The target was trafficking particle complex subunit 6B from the rotifer Brachionus plicatilis, or possibly one domain of it.

Target sequence: MVPDTYRFTDEIGIMKYVCKELWTSMFSKQIDNLRTNNSGIFVLQDNNFKILSQISDDPNSATTLYYVSFICGMLKGVVSNLGYPNTVTFDIKSTPCCKFQINMSSALVKSSK

The site was mostly helical. Target residues Y66, Y67, F70, I71 and M74 formed a hydrophobic stretch that continued past G73 and G77 to V78, N81 and L82, with L22, S25, M26 and F27 alongside. The starting design, a 63-residue minibinder, laid two helices across this surface.

Starting design: SNLSEEDLEVAALGQKLGEKMVKKIKEESGVNPKEVLKKLRKEFYEIMDEILEMMIERAEKEN

Co-folded model of the target and the binder:
């Protein structure tokens, strides 16, 4: 197996912390599903996101966009300050499910060519 | 997917909080990180209240 413990473990460790410790502290639950393309893109899925389930039944409302934008910013700030420049986007196909995509591909251009 | 200027302002507030969370955890070596996050949770929800006020003000101007 390719020796991947150094860089892969660091970013995975950050995502595990976000999905478990951070999410539990803020929302009283863990992220339900964490996926990655192993190239710096991670998708965090919450099937019953507290804000969507308690505030809005319209995923495109201004209220929803404000709150989800705040959460995207928070994720960006955490991951950036742990050493990984990144962008965060979201996708809400059906409330209360929300997906957050954290793209740190530019930060993970290992020994970039 | 296309965010307004106000959505970007709200994202900046979130980013500031996220950076603060990490900074506090790093600065308080030996402190329980869970206790640090509990203290920051209060600030999180205070900012959420501010965001609600911003949304209400914007909706009133659009009427």

All structures and binding effects described here were computed, and experiments would be needed to confirm them. Each candidate was made by changing the reference, meaning the best design up to that point, and was compared with it.

## Candidate 1: L13A/G18D

In the binder's first helix, L13 rested on target F70, while G18 grazed target M74, G77 and V78. With L13A/G18D, predicted binding fell sharply. No reliable bound structure emerged. Aspartate probably forced a charge into a tight, nonpolar gap, and alanine offered F70 less cover, but the two effects could not be separated.

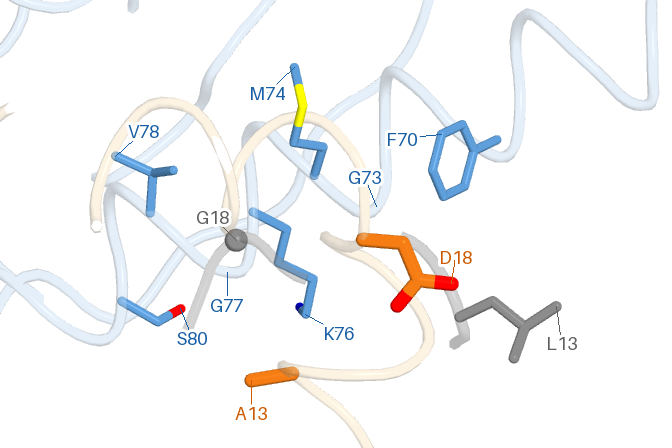
L13A/G18D laid onto the reference's pose near target F70, M74, G77 and V78, with old side chains in gray, new ones in orange and target residues in blue. Throughout, dashed lines are the polar contacts of just the one model drawn; a bond that most other predictions lack is treated as absent in the text.

## Candidate 2: M48L

M48, in the binder's second helix, lay against target I51, Y67 and F70. The M48L variant was predicted to bind about as well as the reference. Leucine kept both aromatic contacts but missed I51, and binder K34 formed a salt bridge with target E21. A similarly sized hydrophobic residue seemed an adequate substitute, though it was not adopted.

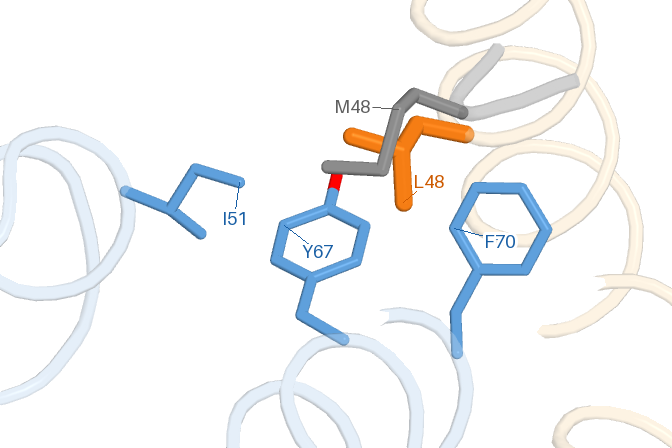
M48L beside target I51, Y67 and F70.

## Candidate 3: Y45L

Binder Y45, in the second helix, hydrogen-bonded to the backbone of target M26. After Y45L, the computed affinity was lower. Leucine made no lasting contact, and binder R41 stopped packing against M26. Tyrosine's reach and hydroxyl group probably helped secure this edge of the site.

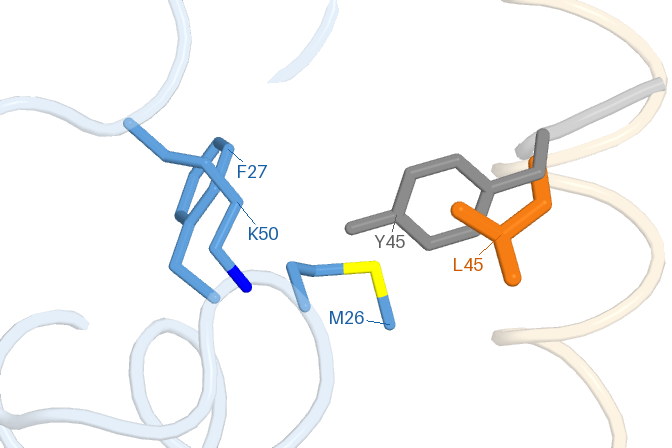
Y45L near target M26, F27 and K50.

## Candidate 4: M21R/R58L

Binder M21 reached from the first helix to target L22, M26 and M74, and R58, late in the second, hydrogen-bonded to target Y66. Modelled binding dropped steeply with M21R/R58L. The complex could not be placed with confidence. Burying arginine among three nonpolar residues was a plausible cause, although the loss of R58's hydrogen bond may have contributed.

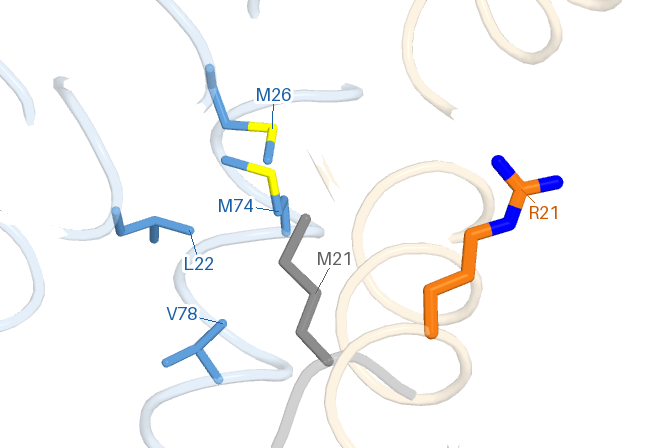
M21R laid onto the reference's pose among target L22, M26, M74 and V78.

## Candidate 5: D7F/R41Q

In the first helix, binder D7 touched target Y66. In the second, R41 hydrogen-bonded to the backbone of target S25, contacted M26 and sat near the like-charged K50. The D7F/R41Q variant was expected to be about equally able to bind. F7 touched target L65 as well as Y66, and Q41 kept the backbone bond without the charge. Binder L3, L13 and Q15 each lost a contact, perhaps offsetting any benefit. Neither change was kept.

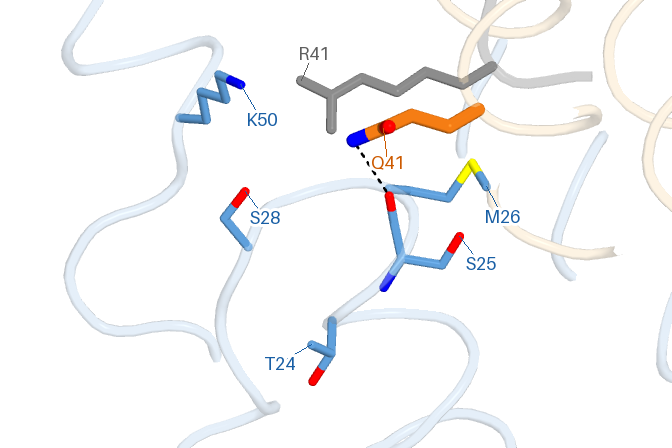
R41Q near target S25, M26 and K50.

## Candidate 6: A11L/V22H

Along the binder's first helix, A11 met target S69, and V22 met target V78, N81 and L82. After A11L/V22H, the predicted affinity was essentially the same. L11 also reached target G73, while H22 kept valine's partners and hydrogen-bonded to target Y17. However, binder M21 lost touch with target M26 and M74, so the larger side chains may simply have traded contacts. The reference stood.

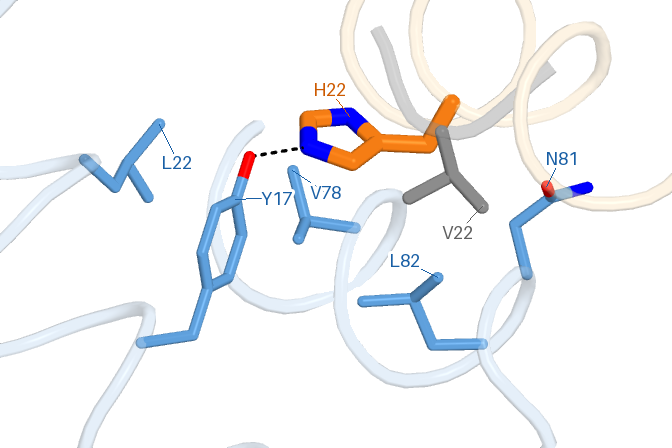
V22H among target Y17, V78, N81 and L82.

## Candidate 7: V10A/L37V

Binder V10, in the first helix, leaned on target Y66 and F70, and L37, in the second, on target L22 and S25. With V10A/L37V, computed binding went down. A10 still touched both rings, but V37 no longer reached L22, and the backbone contact between binder G14 and target M74 disappeared. Trimming two hydrophobic side chains probably loosened the fit, with each one's share unknown.

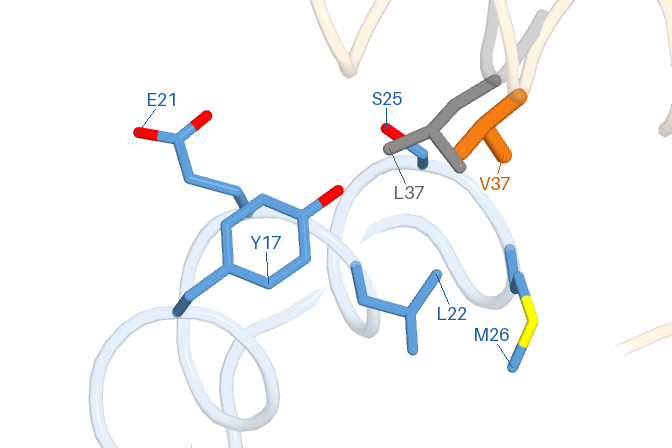
L37V near target E21, L22, S25 and M26.

## Candidate 8: L3F/L17I

L3, in the binder's opening loop, touched target F90, and L17, in the first helix, touched target F70. The L3F/L17I variant was modelled as binding about as well as the reference. F3 stayed on F90, and I17 added target M74. Both positions seemed to tolerate another hydrophobic shape, but the pair was not carried forward.

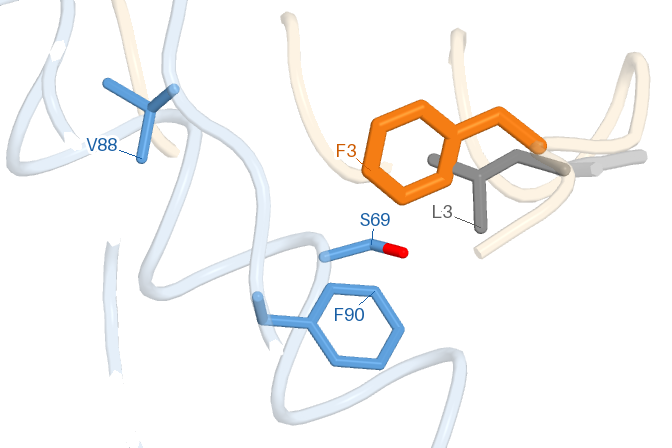
L3F near target S69, V88 and F90.

## Candidate 9: F44D

From the binder's second helix, F44 nestled among target M26, F27, F70, I71 and M74. After F44D, the expected affinity was lower. Aspartate held none of those contacts, and binder L13, G14 and Q15 each lost one too. A short, charged side chain presumably left this greasy pocket unfilled and unsettled the neighboring helix.

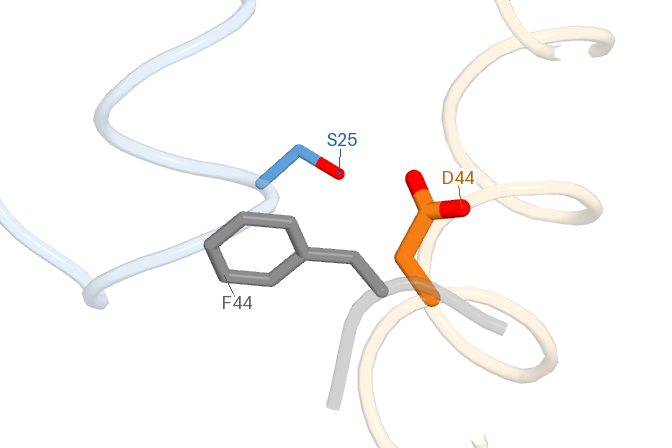
F44D near target S25, with the old binder laid onto the new pose.

## Candidate 10: E6D/L40S

Binder E6, early in the first helix, lay against target Y66, whereas L40, in the second, had no lasting target contact. Predicted binding went up with E6D/L40S, which became the reference. D6 hydrogen-bonded to Y66 as binder R58 ceased to, and S40 only brushed target M26. The shorter acid may have met the tyrosine hydroxyl more readily, but this exchange of bonds did not clearly explain the gain, and neither change was tested alone.

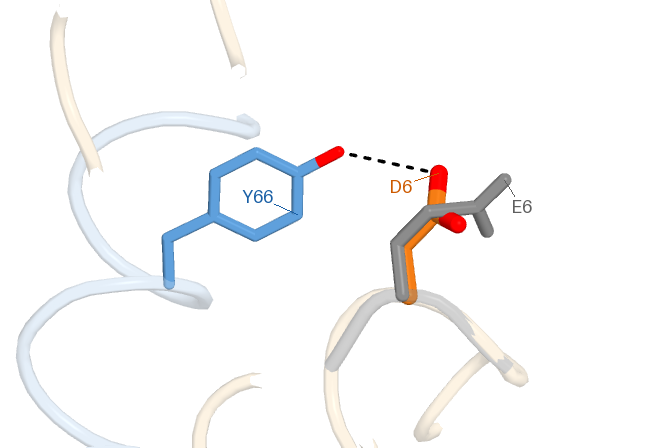
E6D beside target Y66.

## Candidate 11: D7E/E19P

In the first helix, binder D7 touched target Y66, while E19 lay on target G77 and N81 and made a backbone hydrogen bond to N81. The D7E/E19P variant was predicted to be far less able to bind. Both new residues kept their packing partners, but the E19 hydrogen bond went, as did the backbone contact between binder G14 and target M74. Proline lacks the amide hydrogen a helix needs, making it a likelier cause than the conservative D7E.

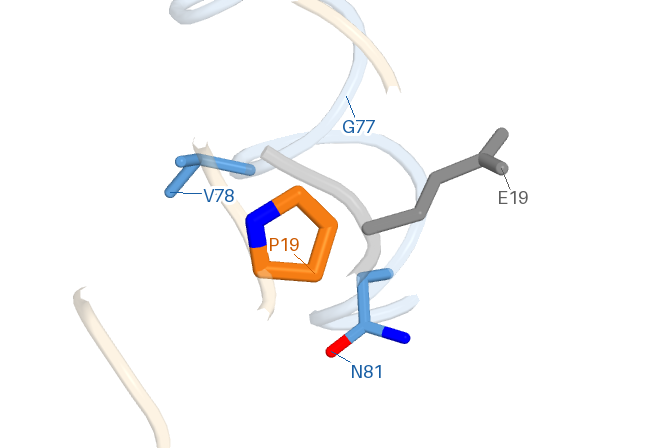
E19P near target G77, V78 and N81.

## Candidate 12: F44Y

Binder F44 occupied the pocket lined by target M26, F27, F70, I71 and M74. After F44Y, the modelled affinity was lower. Tyrosine kept all of these but M74, and binder Y45 lost its bond to the M26 backbone. Taken with F44D, this suggested that the pocket disfavored polar groups, even a hydroxyl on an otherwise matching ring.

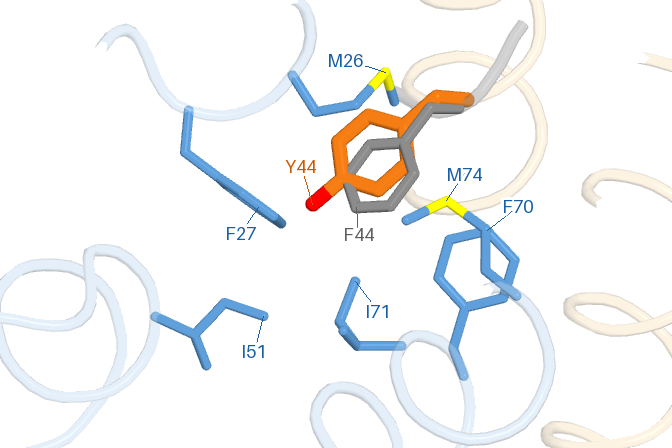
F44Y among target M26, F27, F70, I71 and M74.

## Candidate 13: V22G

V22, in the binder's first helix, sat against target V78, N81 and L82. With V22G, computed binding rose, and this became the reference. Glycine scarcely touched those residues, but binder G18 gained a backbone contact with V78, M21 reached V78, and K23 replaced E19 in bonding to N81. Removing the side chain probably let the helix settle closer. Since histidine had been tolerated alongside A11L, the position apparently allowed bulk without needing it.

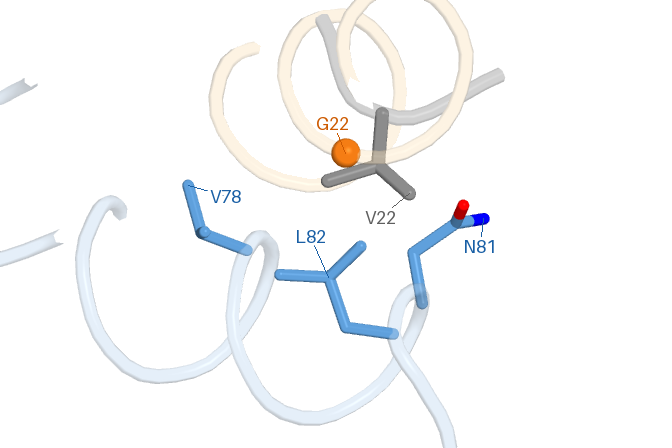
V22G beside target V78, N81 and L82.

## Candidate 14: L17F/P33Q

Binder L17, in the first helix, touched target F70, and P33, at the start of the second, touched target Y17 and E21. The L17F/P33Q variant was expected to be better able to bind, and it became the reference. F17 spanned target F70 and M74, while Q33 hydrogen-bonded to target Y17. Broader hydrophobic cover and the new polar bond could each have helped. Reaching M74 was not obviously enough, as isoleucine had done so in L3F/L17I without a gain.

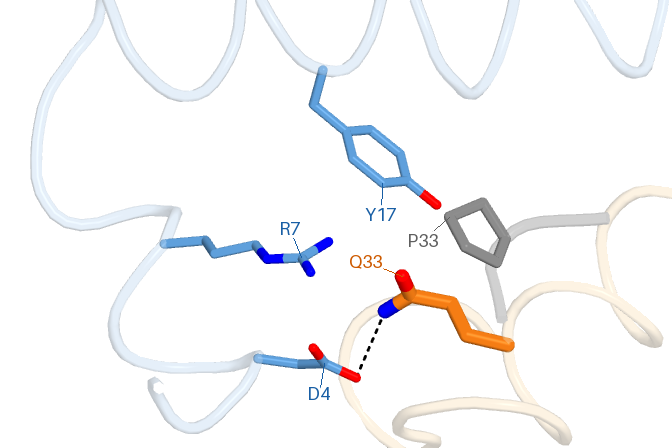
P33Q near target D4, R7 and Y17, with the old binder laid onto the new pose.

## Candidate 15: A11I/K38E

Binder A11, in the first helix, met target S69, and K38, in the second, only skimmed target S25. After A11I/K38E, the predicted affinity was about the same. I11 still lay on S69, and E38 had no lasting partner. Position 11 again seemed to have spare room, and position 38 was probably too peripheral for its charge to matter. Neither change was retained.

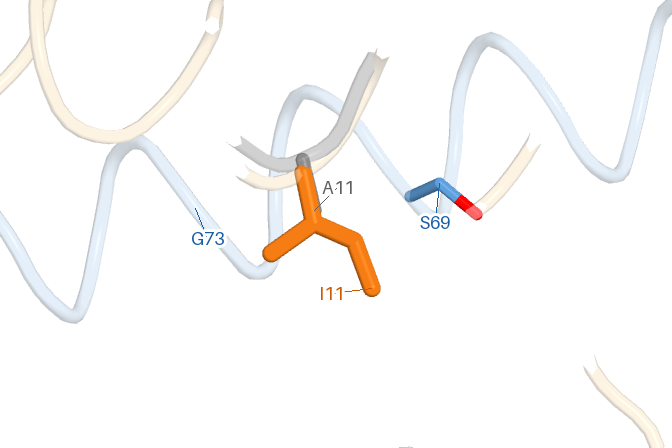
A11I near target S69 and G73.

## Candidate 16: E28K/K38L

E28, in the loop joining the binder's helices, grazed target D4, as binder K38 did target S25. Modelled binding stayed roughly level with E28K/K38L. K28 formed no stable contact despite the acidic D4 nearby. L38 settled on S25, while binder Q33 lost its packing against target Y17. These fringe positions appeared to contribute little, and the reference remained.

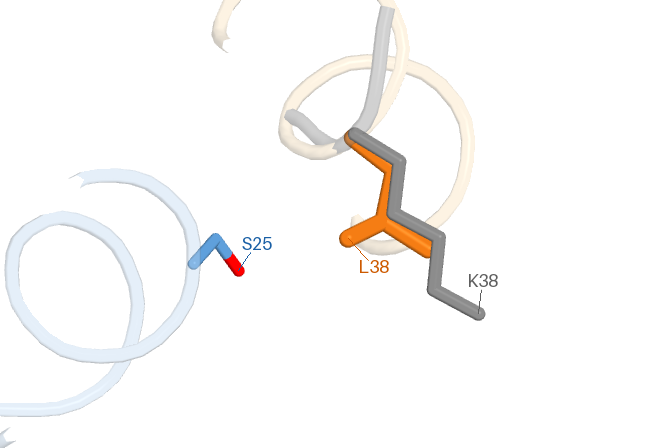
K38L beside target S25.

## Candidate 17: Q15H

Binder Q15, in the first helix, rested on target G73 and K76. The Q15H variant was predicted to be about as able to bind as the reference. Histidine kept both contacts, suggesting that either polar side chain suited this spot. Binder Q33 lost its hold on target Y17 without an evident penalty, casting doubt on that bond's importance. The change was not kept.

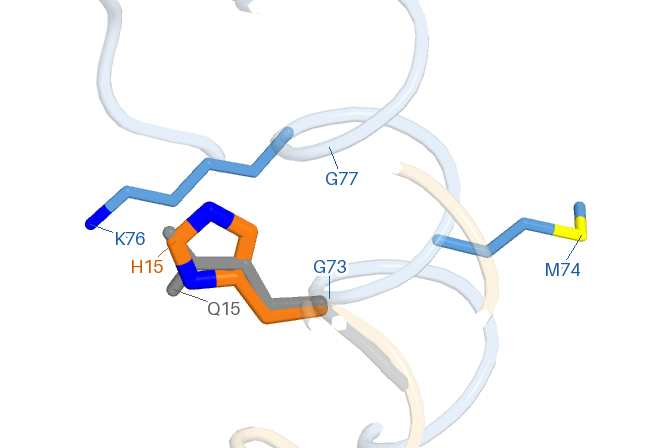
Q15H near target G73, M74, K76 and G77.

## Overall best design

The best design was candidate 14, carrying E6D/L17F/V22G/P33Q/L40S. It was predicted to bind far better than the starting design, with a confidently modelled interface.

Final design: SNLSEDDLEVAALGQKFGEKMGKKIKEESGVNQKEVLKKSRKEFYEIMDEILEMMIERAEKEN

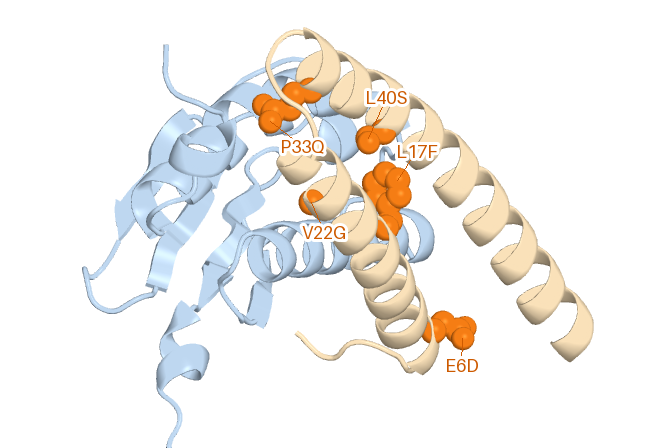
The whole final complex, with the target in pale blue, the binder in pale orange and the side chains that differ from the start as orange spheres.

## What this target wants from a binder

The predictions favored hydrophobic cover over target Y66, Y67 and F70 and the adjoining L22, M26 and M74. Binder V10, L13, F17, M21, L37, F44 and M48 supplied much of it. Position 44 did best as phenylalanine, while position 48 accepted methionine or leucine.

Where the first helix crossed target M74, G77 and V78, the models favored a close approach, with glycine at binder positions 14, 18 and 22. Only position 22 was tested alone.

At the rim, they favored tyrosine over leucine at binder position 45, and arginine or glutamine at 41 could bond to the target's S25 backbone. D6 and Q33 arrived in successful pairs, but their own contributions were unresolved, and D6's hydrogen bond was absent from the final model. Binder positions 3, 11, 15, 28 and 38 appeared permissive.

The predictions argued against aspartate or tyrosine at binder position 44. On the weaker evidence of paired changes, they also argued against charges at 18 or 21, proline at 19, and shrinking the hydrophobic side chains at 10, 13 or 37.